The target is a bacterial type II toxin-antitoxin system toxin of the RelE/ParE family.

Target sequence: MRVFLNKWFCRWTKDERVPAATIWAVAEEVVAGNVEADLGGLLFKKRIPRQGEGKRSGYRVLVGFQKQGSNRVVFLYAFSKNQQANITTKERKALQLVAQAFLEATSEQLGQLLLKKEYMEIFENERDS

Starting minibinder sequence: QKALKAAKSDDSFEAQKAFLKVAIEVLELVQKNPKLTFDEIFELLIKAFKEADEEEEEEEAKKQ

Predicted complex (target, then binder):
């Protein structure tokens, strides 16, 4: 399993102080099929508990995953219910397009995304450096 | 400096909304052009996000 964040999601995790270990654990749950919703088009919805908050006030994250092939999990978008009640149909379809593009990208195309810092890879044992 | 931290949190969500706006623009192009290949769609996404990054860099440079 390889786990990736787009740069805007990565910025969000830093601002909201969501640890990389939490993101990795969510990716493991998505791979296992433990999700809030399967939205189709390789896109899944998952909840993350917000620190000091109940599950109902936690974050929702949109995650791309394809069961067969590259074994990639990509985190694309996050919101709380205070920011947004739900994603629109246009937003969902756009996220599905991005998820498909990322998950079907060649190793060379993925390398370009990482080199340009449009996406970042995280690892299971990322600890404070 | 507490107001700065609150503005920072709103900025990260607004940056994600800006990302979605760019992705929706590419989606609309793809829907209008059903003959586009995967590689062409990938390049459209890369170009669109690169242009958004350049605008962000210009704004940061003005802070100097």
């Amino acid at each position: 399993m390889r786990v990736f964040l787009n740069k805007w999601f990565c910025r969000w995790t830093k601002d909201e102080r969501v640890p990389a270990a939490t993101i990795w654990a969510v990716a493991e749950e998505v791979v296992a099929g433990n999700v809030e919703a399967d939205l189709g088009g390789l896109l899944f919805k998952k909840r993350i508990p917000r620190q000091g908050e109940g599950k109902r006030s936690g974050y929702r994250v949109l995650v791309g995953f394809q069961k067969q092939g590259s074994n990639r999990v990509v985190f694309l978008y996050a919101f709380s219910k205070n920011q947004q009640a739900n994603i629109t149909t246009k937003e969902r379809k756009a996220l599905q397009l991005v998820a498909q593009a990322f998950l079907e990208a060649t190793s060379e195309q993925l390398g370009q995304l990482l080199l340009k810092k449009e996406y970042m890879e995280i690892f299971e044992n990322e600890r404070d450096s | 400096q507490k107001a700065l931290k609150a503005a920072k949190s709103d900025d990260s969500f607004e940056a994600q909304k800006a990302f979605l706006k760019v992705a929706i623009e590419v989606l609309e192009l793809v829907q209008k052009n059903p003959k586009l290949t995967f590689d062409e769609i990938f390049e459209l996404l890369i170009k669109a996000f690169k242009e958004a990054d350049e605008e962000e860099e210009e704004e940061e440079a003005k802070k100097q």

All structures and binding effects described here come from computation, not from measurement.

## Candidate 1

The first mutations are L20→V/F38→K/I46→Y/D53→T. In the starting binder, L20 rests on target Y77, E91 and L95, F38 on target A101, E104 and A105, and I46 on target L113. D53 forms a salt bridge with target K7 but lies near the like charge of target E118.

This variant is predicted to gain affinity and becomes the incumbent. Y46 spans target Q112, L113 and K116, and T53 hydrogen-bonds to target K7, while V20 and K38 give up some packing. The broader tyrosine surface and the relief of charge repulsion may both help.

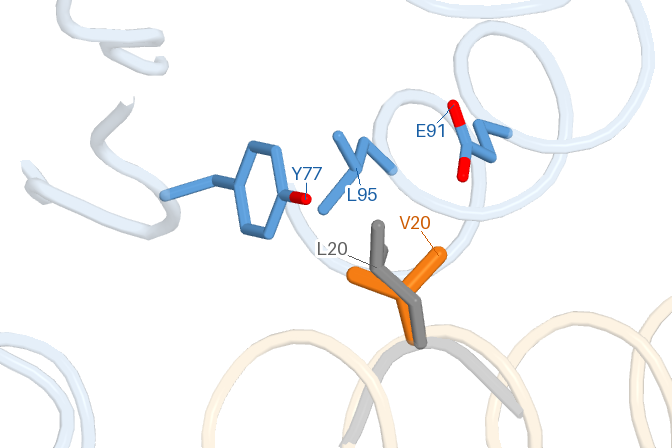
L20→V beside target Y77, E91 and L95, with the old side chain gray, the new one orange and target residues blue. Here and below, any dashes link polar atoms that lie close in one sampled model; the description keeps to bonds found in a majority of the models.

## Candidate 2

A15→L/E28→W enlarges two residues in the binder's first helix. A15 grazes target W8 and R11, and E28 pairs with target K90.

The variant shows greatly reduced predicted binding, and the incumbent stays. No reliable pose emerges, so contacts cannot tell us whether added bulk or lost charge is responsible.

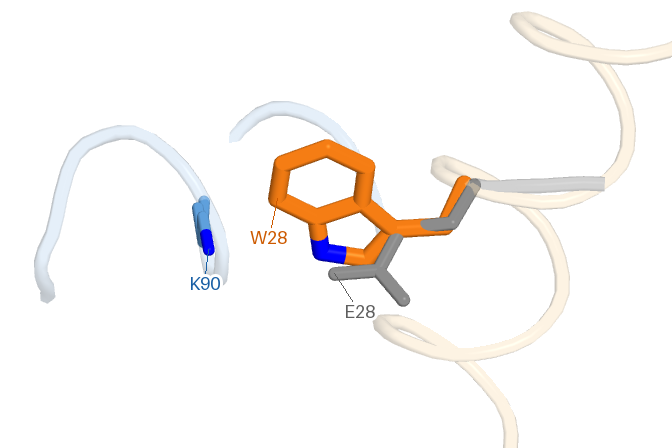
E28→W near target K90, with the variant laid onto the earlier design's pose.

## Candidate 3

Next comes E28→D/D39→P/F42→N/F49→H. E28 pairs with target K90, and D39 hydrogen-bonds to target Q109. F42 lies against target A105, Q109 and L113, and F49 against target W8 and V98.

The computed outcome is a strongly destabilized complex. H49 gains hydrogen bonds to target W8 and E118, and N42 bonds to the backbone of target A101, but the links to target K90 and Q109 fade. Binder Y46 also leaves target Q112 and L113. Losing the F42 ring plausibly loosens the second helix's grip.

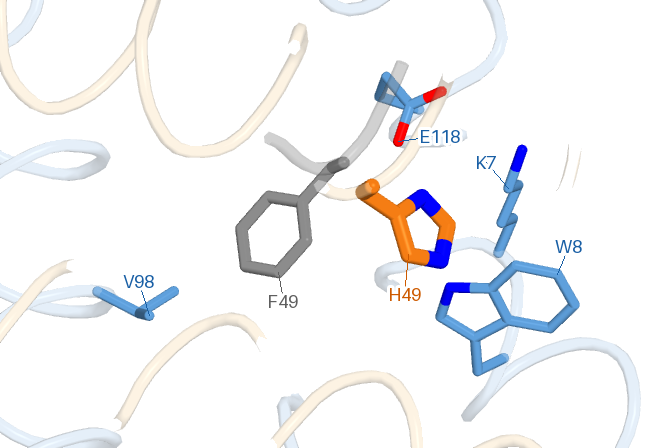
F49→H among target K7, W8, V98 and E118.

## Candidate 4

Q16→S/V26→M shortens a glutamine that contacts target W8, W12 and Y77 and hydrogen-bonds to the backbone of target A78. V26 only brushes target L97.

The variant is expected to keep roughly the incumbent's affinity and is not adopted. S16 retains only the contact with target Y77, and M26 remains peripheral. The contacts do not explain why so much can be lost so cheaply.

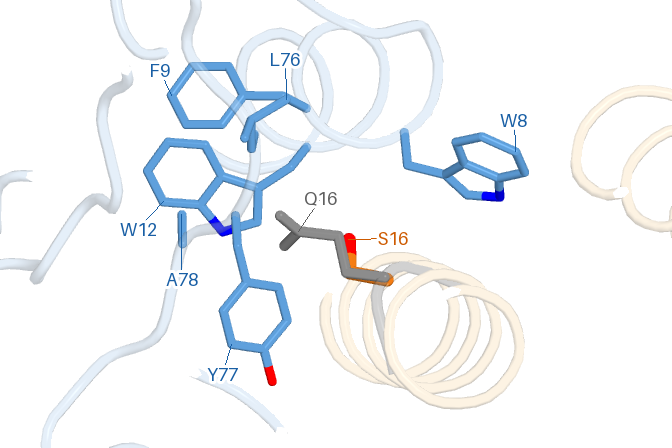
Q16→S with target W8, W12, Y77 and A78.

## Candidate 5

In K17→R/V26→E/F42→V/F49→L, K17 and V26 begin with light contacts to target Y77 and L97, respectively. F42 covers target A105, Q109 and L113, and F49 covers target W8 and V98.

Modelling shows sharply reduced binding, although R17 bonds to target Y77 and E91. V42 now meets target A101 and L49 meets target E118, leaving the patches their rings covered. As in candidate 3, losing F42 is a suspect, but it again changes together with F49.

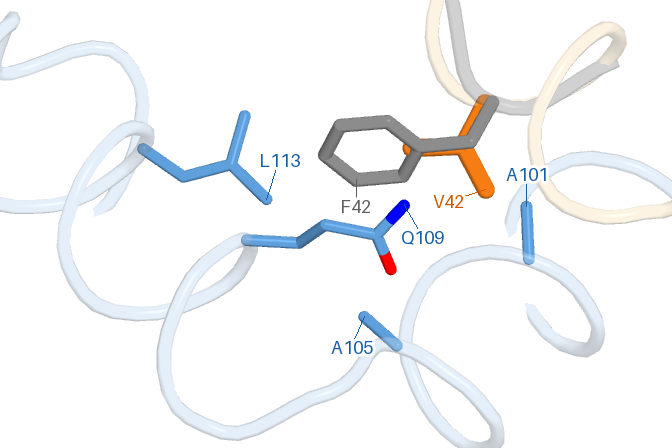
F42→V with target A101, A105, Q109 and L113.

## Candidate 6

F13→E/I24→T/V26→L/L45→A alters four hydrophobic residues. F13 sits on target F79, Q83 and Q84, and I24 on target K90, E91 and A94. V26 skims target L97, while L45 presses against target L97 and V98.

The predicted outcome is a less stable complex. L26 reaches target L97, but E13 hardly engages, T24 keeps only target K90, and A45 has no steady partner. Lost nonpolar packing is the likely cost, with no single mutation isolated.

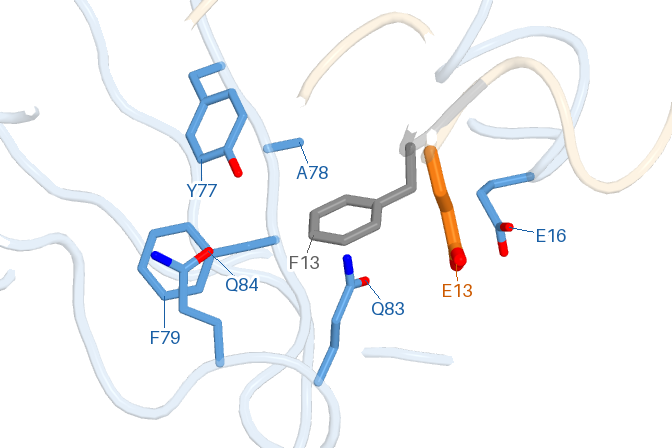
F13→E near target F79, Q83 and Q84.

## Candidate 7

The mutations are K17→R/F19→I/L27→P/E28→K. K17 grazes target Y77, F19 contacts target W8 and L95, L27 lies along target K93, A94 and L97, and E28 pairs with target K90.

This variant is predicted to lose a great deal of affinity, and its placement is too uncertain to read contacts from. On general grounds, proline may disrupt the first helix, since it cannot donate a backbone hydrogen bond, and K28 may repel target K90.

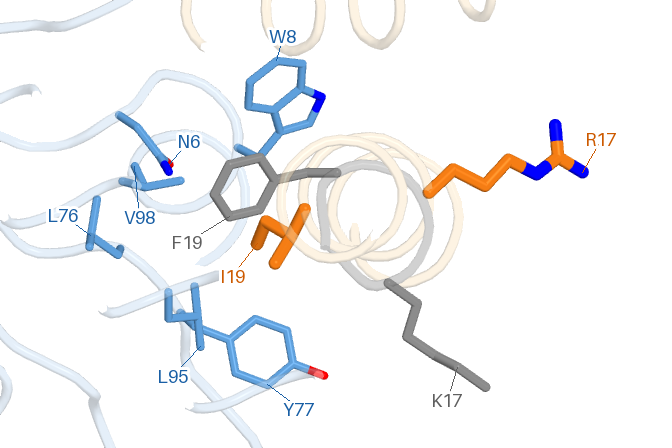
F19→I/K17→R laid onto the earlier design's pose, near target W8, Y77, L95 and V98.

## Candidate 8

S9→I/F13→N/F49→N/E56→I spans both helices. S9 has no steady partner, F13 rests on target F79, Q83 and Q84, F49 meets target W8 and V98, and E56 pairs with target R11.

The variant shows essentially unchanged predicted binding, so the incumbent stays. N13 keeps only target Q83. N49 hydrogen-bonds to target W8 and E118, I56 settles against target W8, and binder E60 takes over the salt bridge to target R11. Gains may offset losses, but neither replaced ring seems indispensable.

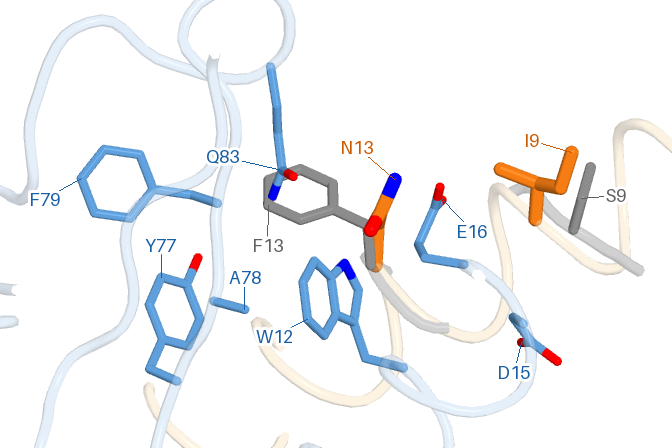
F13→N/S9→I with target W12, D15, E16, F79 and Q83.

## Candidate 9

S9→F/E28→L makes two polar positions hydrophobic. S9 has no lasting target contact, whereas E28 forms the salt bridge with target K90.

The computed outcome is severe destabilization, with no dependable pose to inspect. Candidates 2 and 7 also remove the negative charge at binder position 28 and also lack a clear pose. That pattern suggests the acid matters, although it never changes alone.

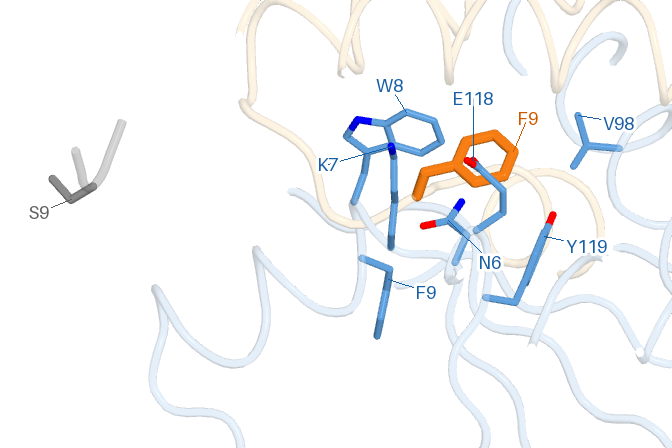
S9→F laid onto the earlier design's pose, with target N6, K7, W8 and F9 among the residues drawn.

## Candidate 10

F49→S/E56→I replaces the ring lying on target W8 and V98 and the glutamate paired with target R11.

The variant is expected to gain affinity and becomes the incumbent, adding to the mutations of candidate 1. S49 hydrogen-bonds to target E118, while I56 and binder A15 contact target W8. Binder F19 shifts from target L95 to V98. A small hydroxyl probably suits the acidic neighbor, while isoleucine gives the tryptophan another nonpolar partner.

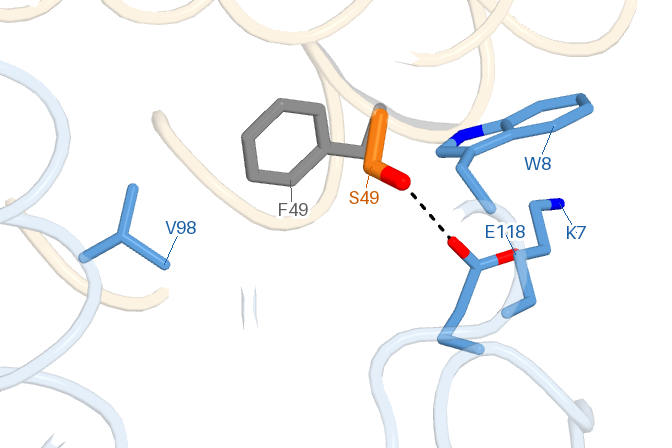
F49→S among target K7, W8, V98 and E118.

## Candidate 11

In A15→Y/A23→W/I24→V/F42→T, A15 starts against target W8, and A23 just reaches target A94 and V98. I24 contacts target K90, E91 and A94, and F42 contacts target A105, Q109 and L113.

Modelling shows reduced binding. Y15 adds target R11, W23 reaches target N6, L95 and V98, and V24 keeps the same partners. However, T42 merely brushes target A101, and binder F19 loses target V98. The added rings apparently cannot make up for those losses.

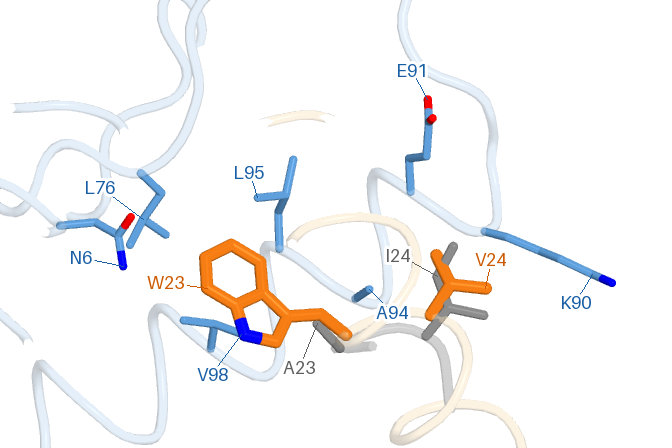
I24→V/A23→W with target N6, K90, E91, A94, L95 and V98.

## Candidate 12

F42→Y/S49→P/K50→G/E60→D lies wholly in the second helix. F42 occupies the patch at target A105, Q109 and L113. S49 hydrogen-bonds to target E118, which K50 grazes, and E60 pairs with target R11.

The predicted outcome is a destabilized complex. Y42 moves to target Q100, A101 and E104, and D60 loses the salt bridge. P49 and G50 make backbone hydrogen bonds to target W8 and E118, respectively, but both residue types tend to weaken helices. Any of these changes could contribute.

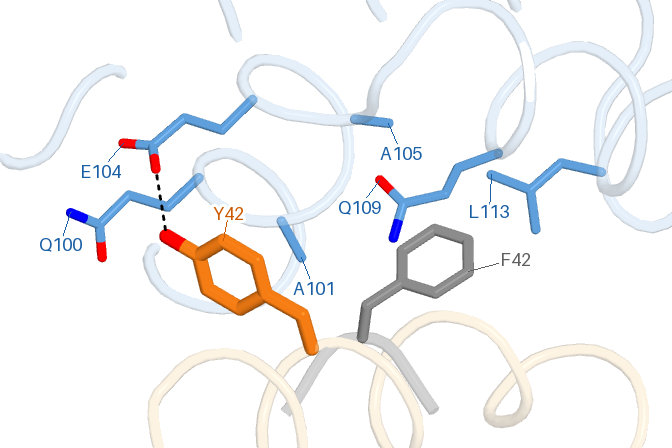
F42→Y with target Q100, A101, E104, A105, Q109 and L113.

## Candidate 13

F19→Y/L45→K changes two neighbors of target V98. F19 also touches target W8, and L45 also touches target L97.

The variant is predicted to lose much of its affinity. Y19 keeps only target W8, K45 makes glancing contacts, and binder I41 comes away from target L97. This hydrophobic patch probably cannot repay the cost of stripping water from a charge or a hydroxyl.

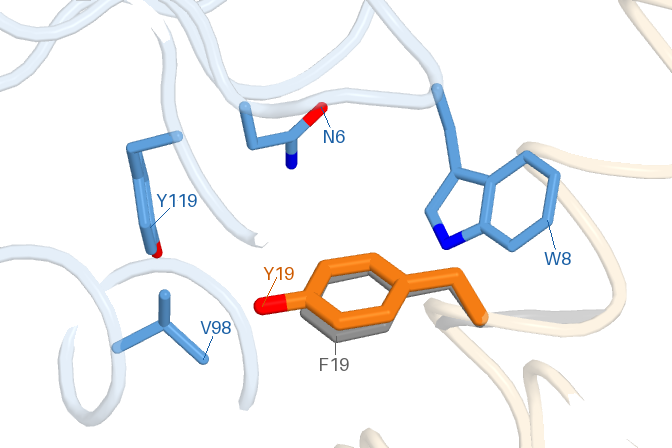
F19→Y near target N6, W8, V98 and Y119.

## Candidate 14

In S12→N/K38→H, the original serine touches target R11, W12 and D15, hydrogen-bonding to the last. K38 lies against target E104.

The variant shows about the same computed binding and is not kept. N12 adds a hydrogen bond to target R11, while H38 largely withdraws from target E104. These modest changes may cancel.

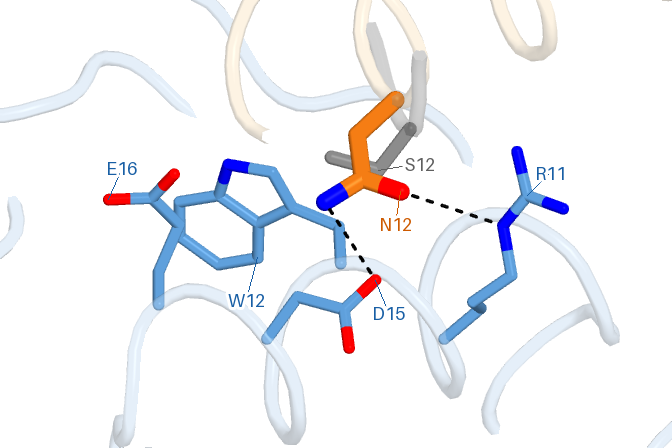
S12→N with target R11, W12, D15 and E16.

## Candidate 15

The mutations are D10→L/V20→I/T53→S/E60→D. D10 hydrogen-bonds to target Q83 near the like charge of target E16, and V20 contacts target Y77, E91 and L95. T53 engages target K7 and W8, and E60 pairs with target R11.

The modelled outcome is a less stable complex. I20 keeps the same partners, and the L10 backbone bonds to target R11. S53 retains the hydrogen bond to target K7 but sheds its packing. D60 loses the salt bridge, as in candidate 12, suggesting that aspartate is too short here.

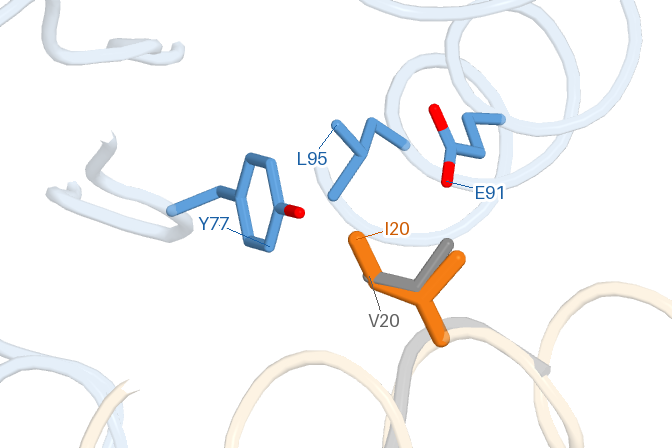
V20→I beside target Y77, E91 and L95.

## Candidate 16

V30→T/K38→R changes a valine at the fringe of target L97 and the lysine resting on target E104.

The variant is expected to roughly match the incumbent's affinity and does not replace it. Both new residues repeat the old contacts, as seems reasonable when threonine preserves shape and arginine preserves charge.

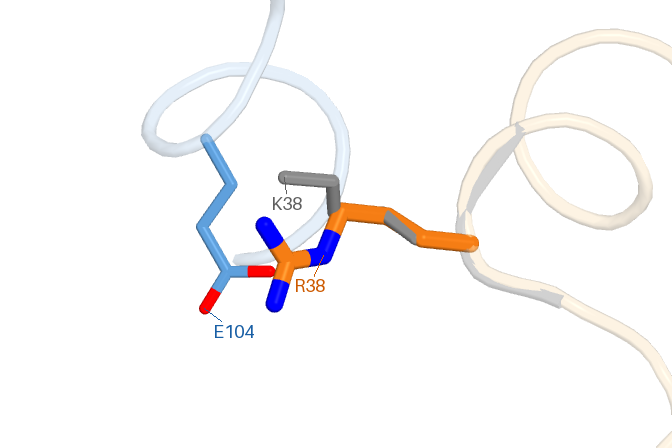
K38→R beside target E104.

## Candidate 17

E28→D/K50→L shortens the acid paired with target K90 and replaces a lysine that only skims target E118.

The variant shows improved predicted binding and becomes the incumbent. L50 nestles against target K116 and E118, and binder S49 and T53 both gain contact with that glutamate. D28 scarcely reaches target K90, so the benefit more plausibly comes from leucine. Position 28 may need a negative charge more than a direct salt bridge.

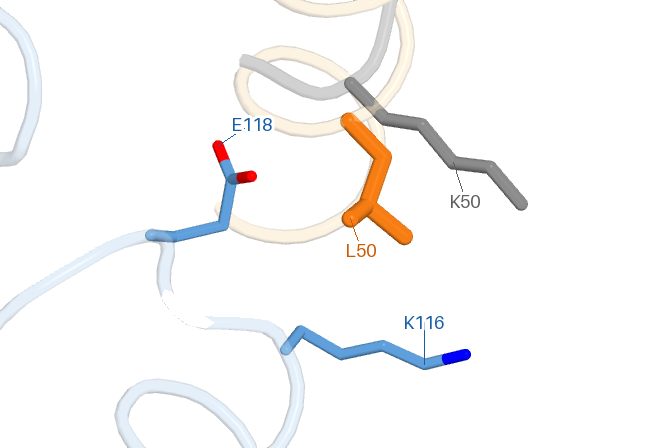
K50→L with target K116 and E118.

## Candidate 18

F13→D/T53→S replaces the ring on target F79, Q83 and Q84, along with a threonine that touches target W8 and hydrogen-bonds to target K7 and E118.

The computed outcome leaves stability about unchanged, and the incumbent stays. D13 makes only faint contacts, while S53 loses target W8 but keeps its hydrogen bonds. The hydroxyl may be the useful part of T53, and F13 again looks replaceable.

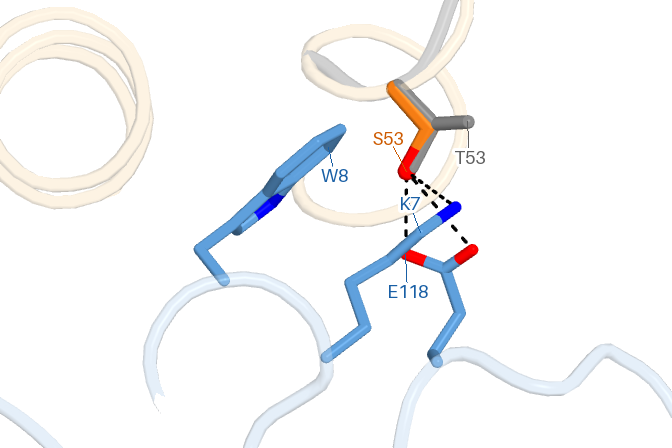
T53→S with target K7, W8 and E118.

## The final design

The best design is candidate 17, which carries L20→V/E28→D/F38→K/I46→Y/F49→S/K50→L/D53→T/E56→I, accumulated through candidates 1, 10 and 17. It is predicted to bind far better than the starting design, with a confidently modelled interface.

Final sequence: QKALKAAKSDDSFEAQKAFVKVAIEVLDLVQKNPKLTKDEIFELLYKASLEATEEIEEEEAKKQ

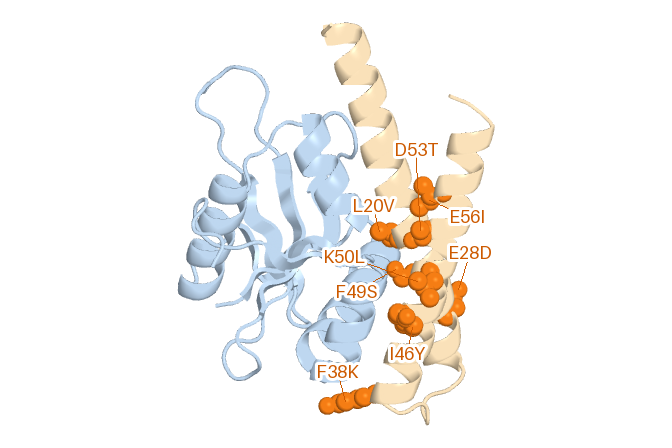
The final complex, with the target pale blue, the binder pale orange and side chains that differ from the start as orange spheres.

## What this target wants

The predictions favor a hydrophobic center, with binder F19 on target W8 and V98, L45 on target L97 and V98, and F42 on target A105, Q109 and L113. Every candidate that alters one of these fares worse, though always with other mutations present. Aliphatic residues at binder positions 20, 24 and 27 extend this surface along the target helix from K90 to L97.

Around target K116 and E118, the favored binder residues are tyrosine at 46, leucine at 50, and small, neutral hydrogen-bond donors at 49 and 53. Isoleucine at 56 suits target W8, and glutamate at 60 has the length to reach target R11. Either acid appears acceptable at 28, whereas binder positions 12, 13, 16, 30 and 38 tolerate some change.

The predictions argue against shrinking the central hydrophobic residues or making them polar, removing the negative charge at 28, shortening E60, and placing proline or glycine within the helices.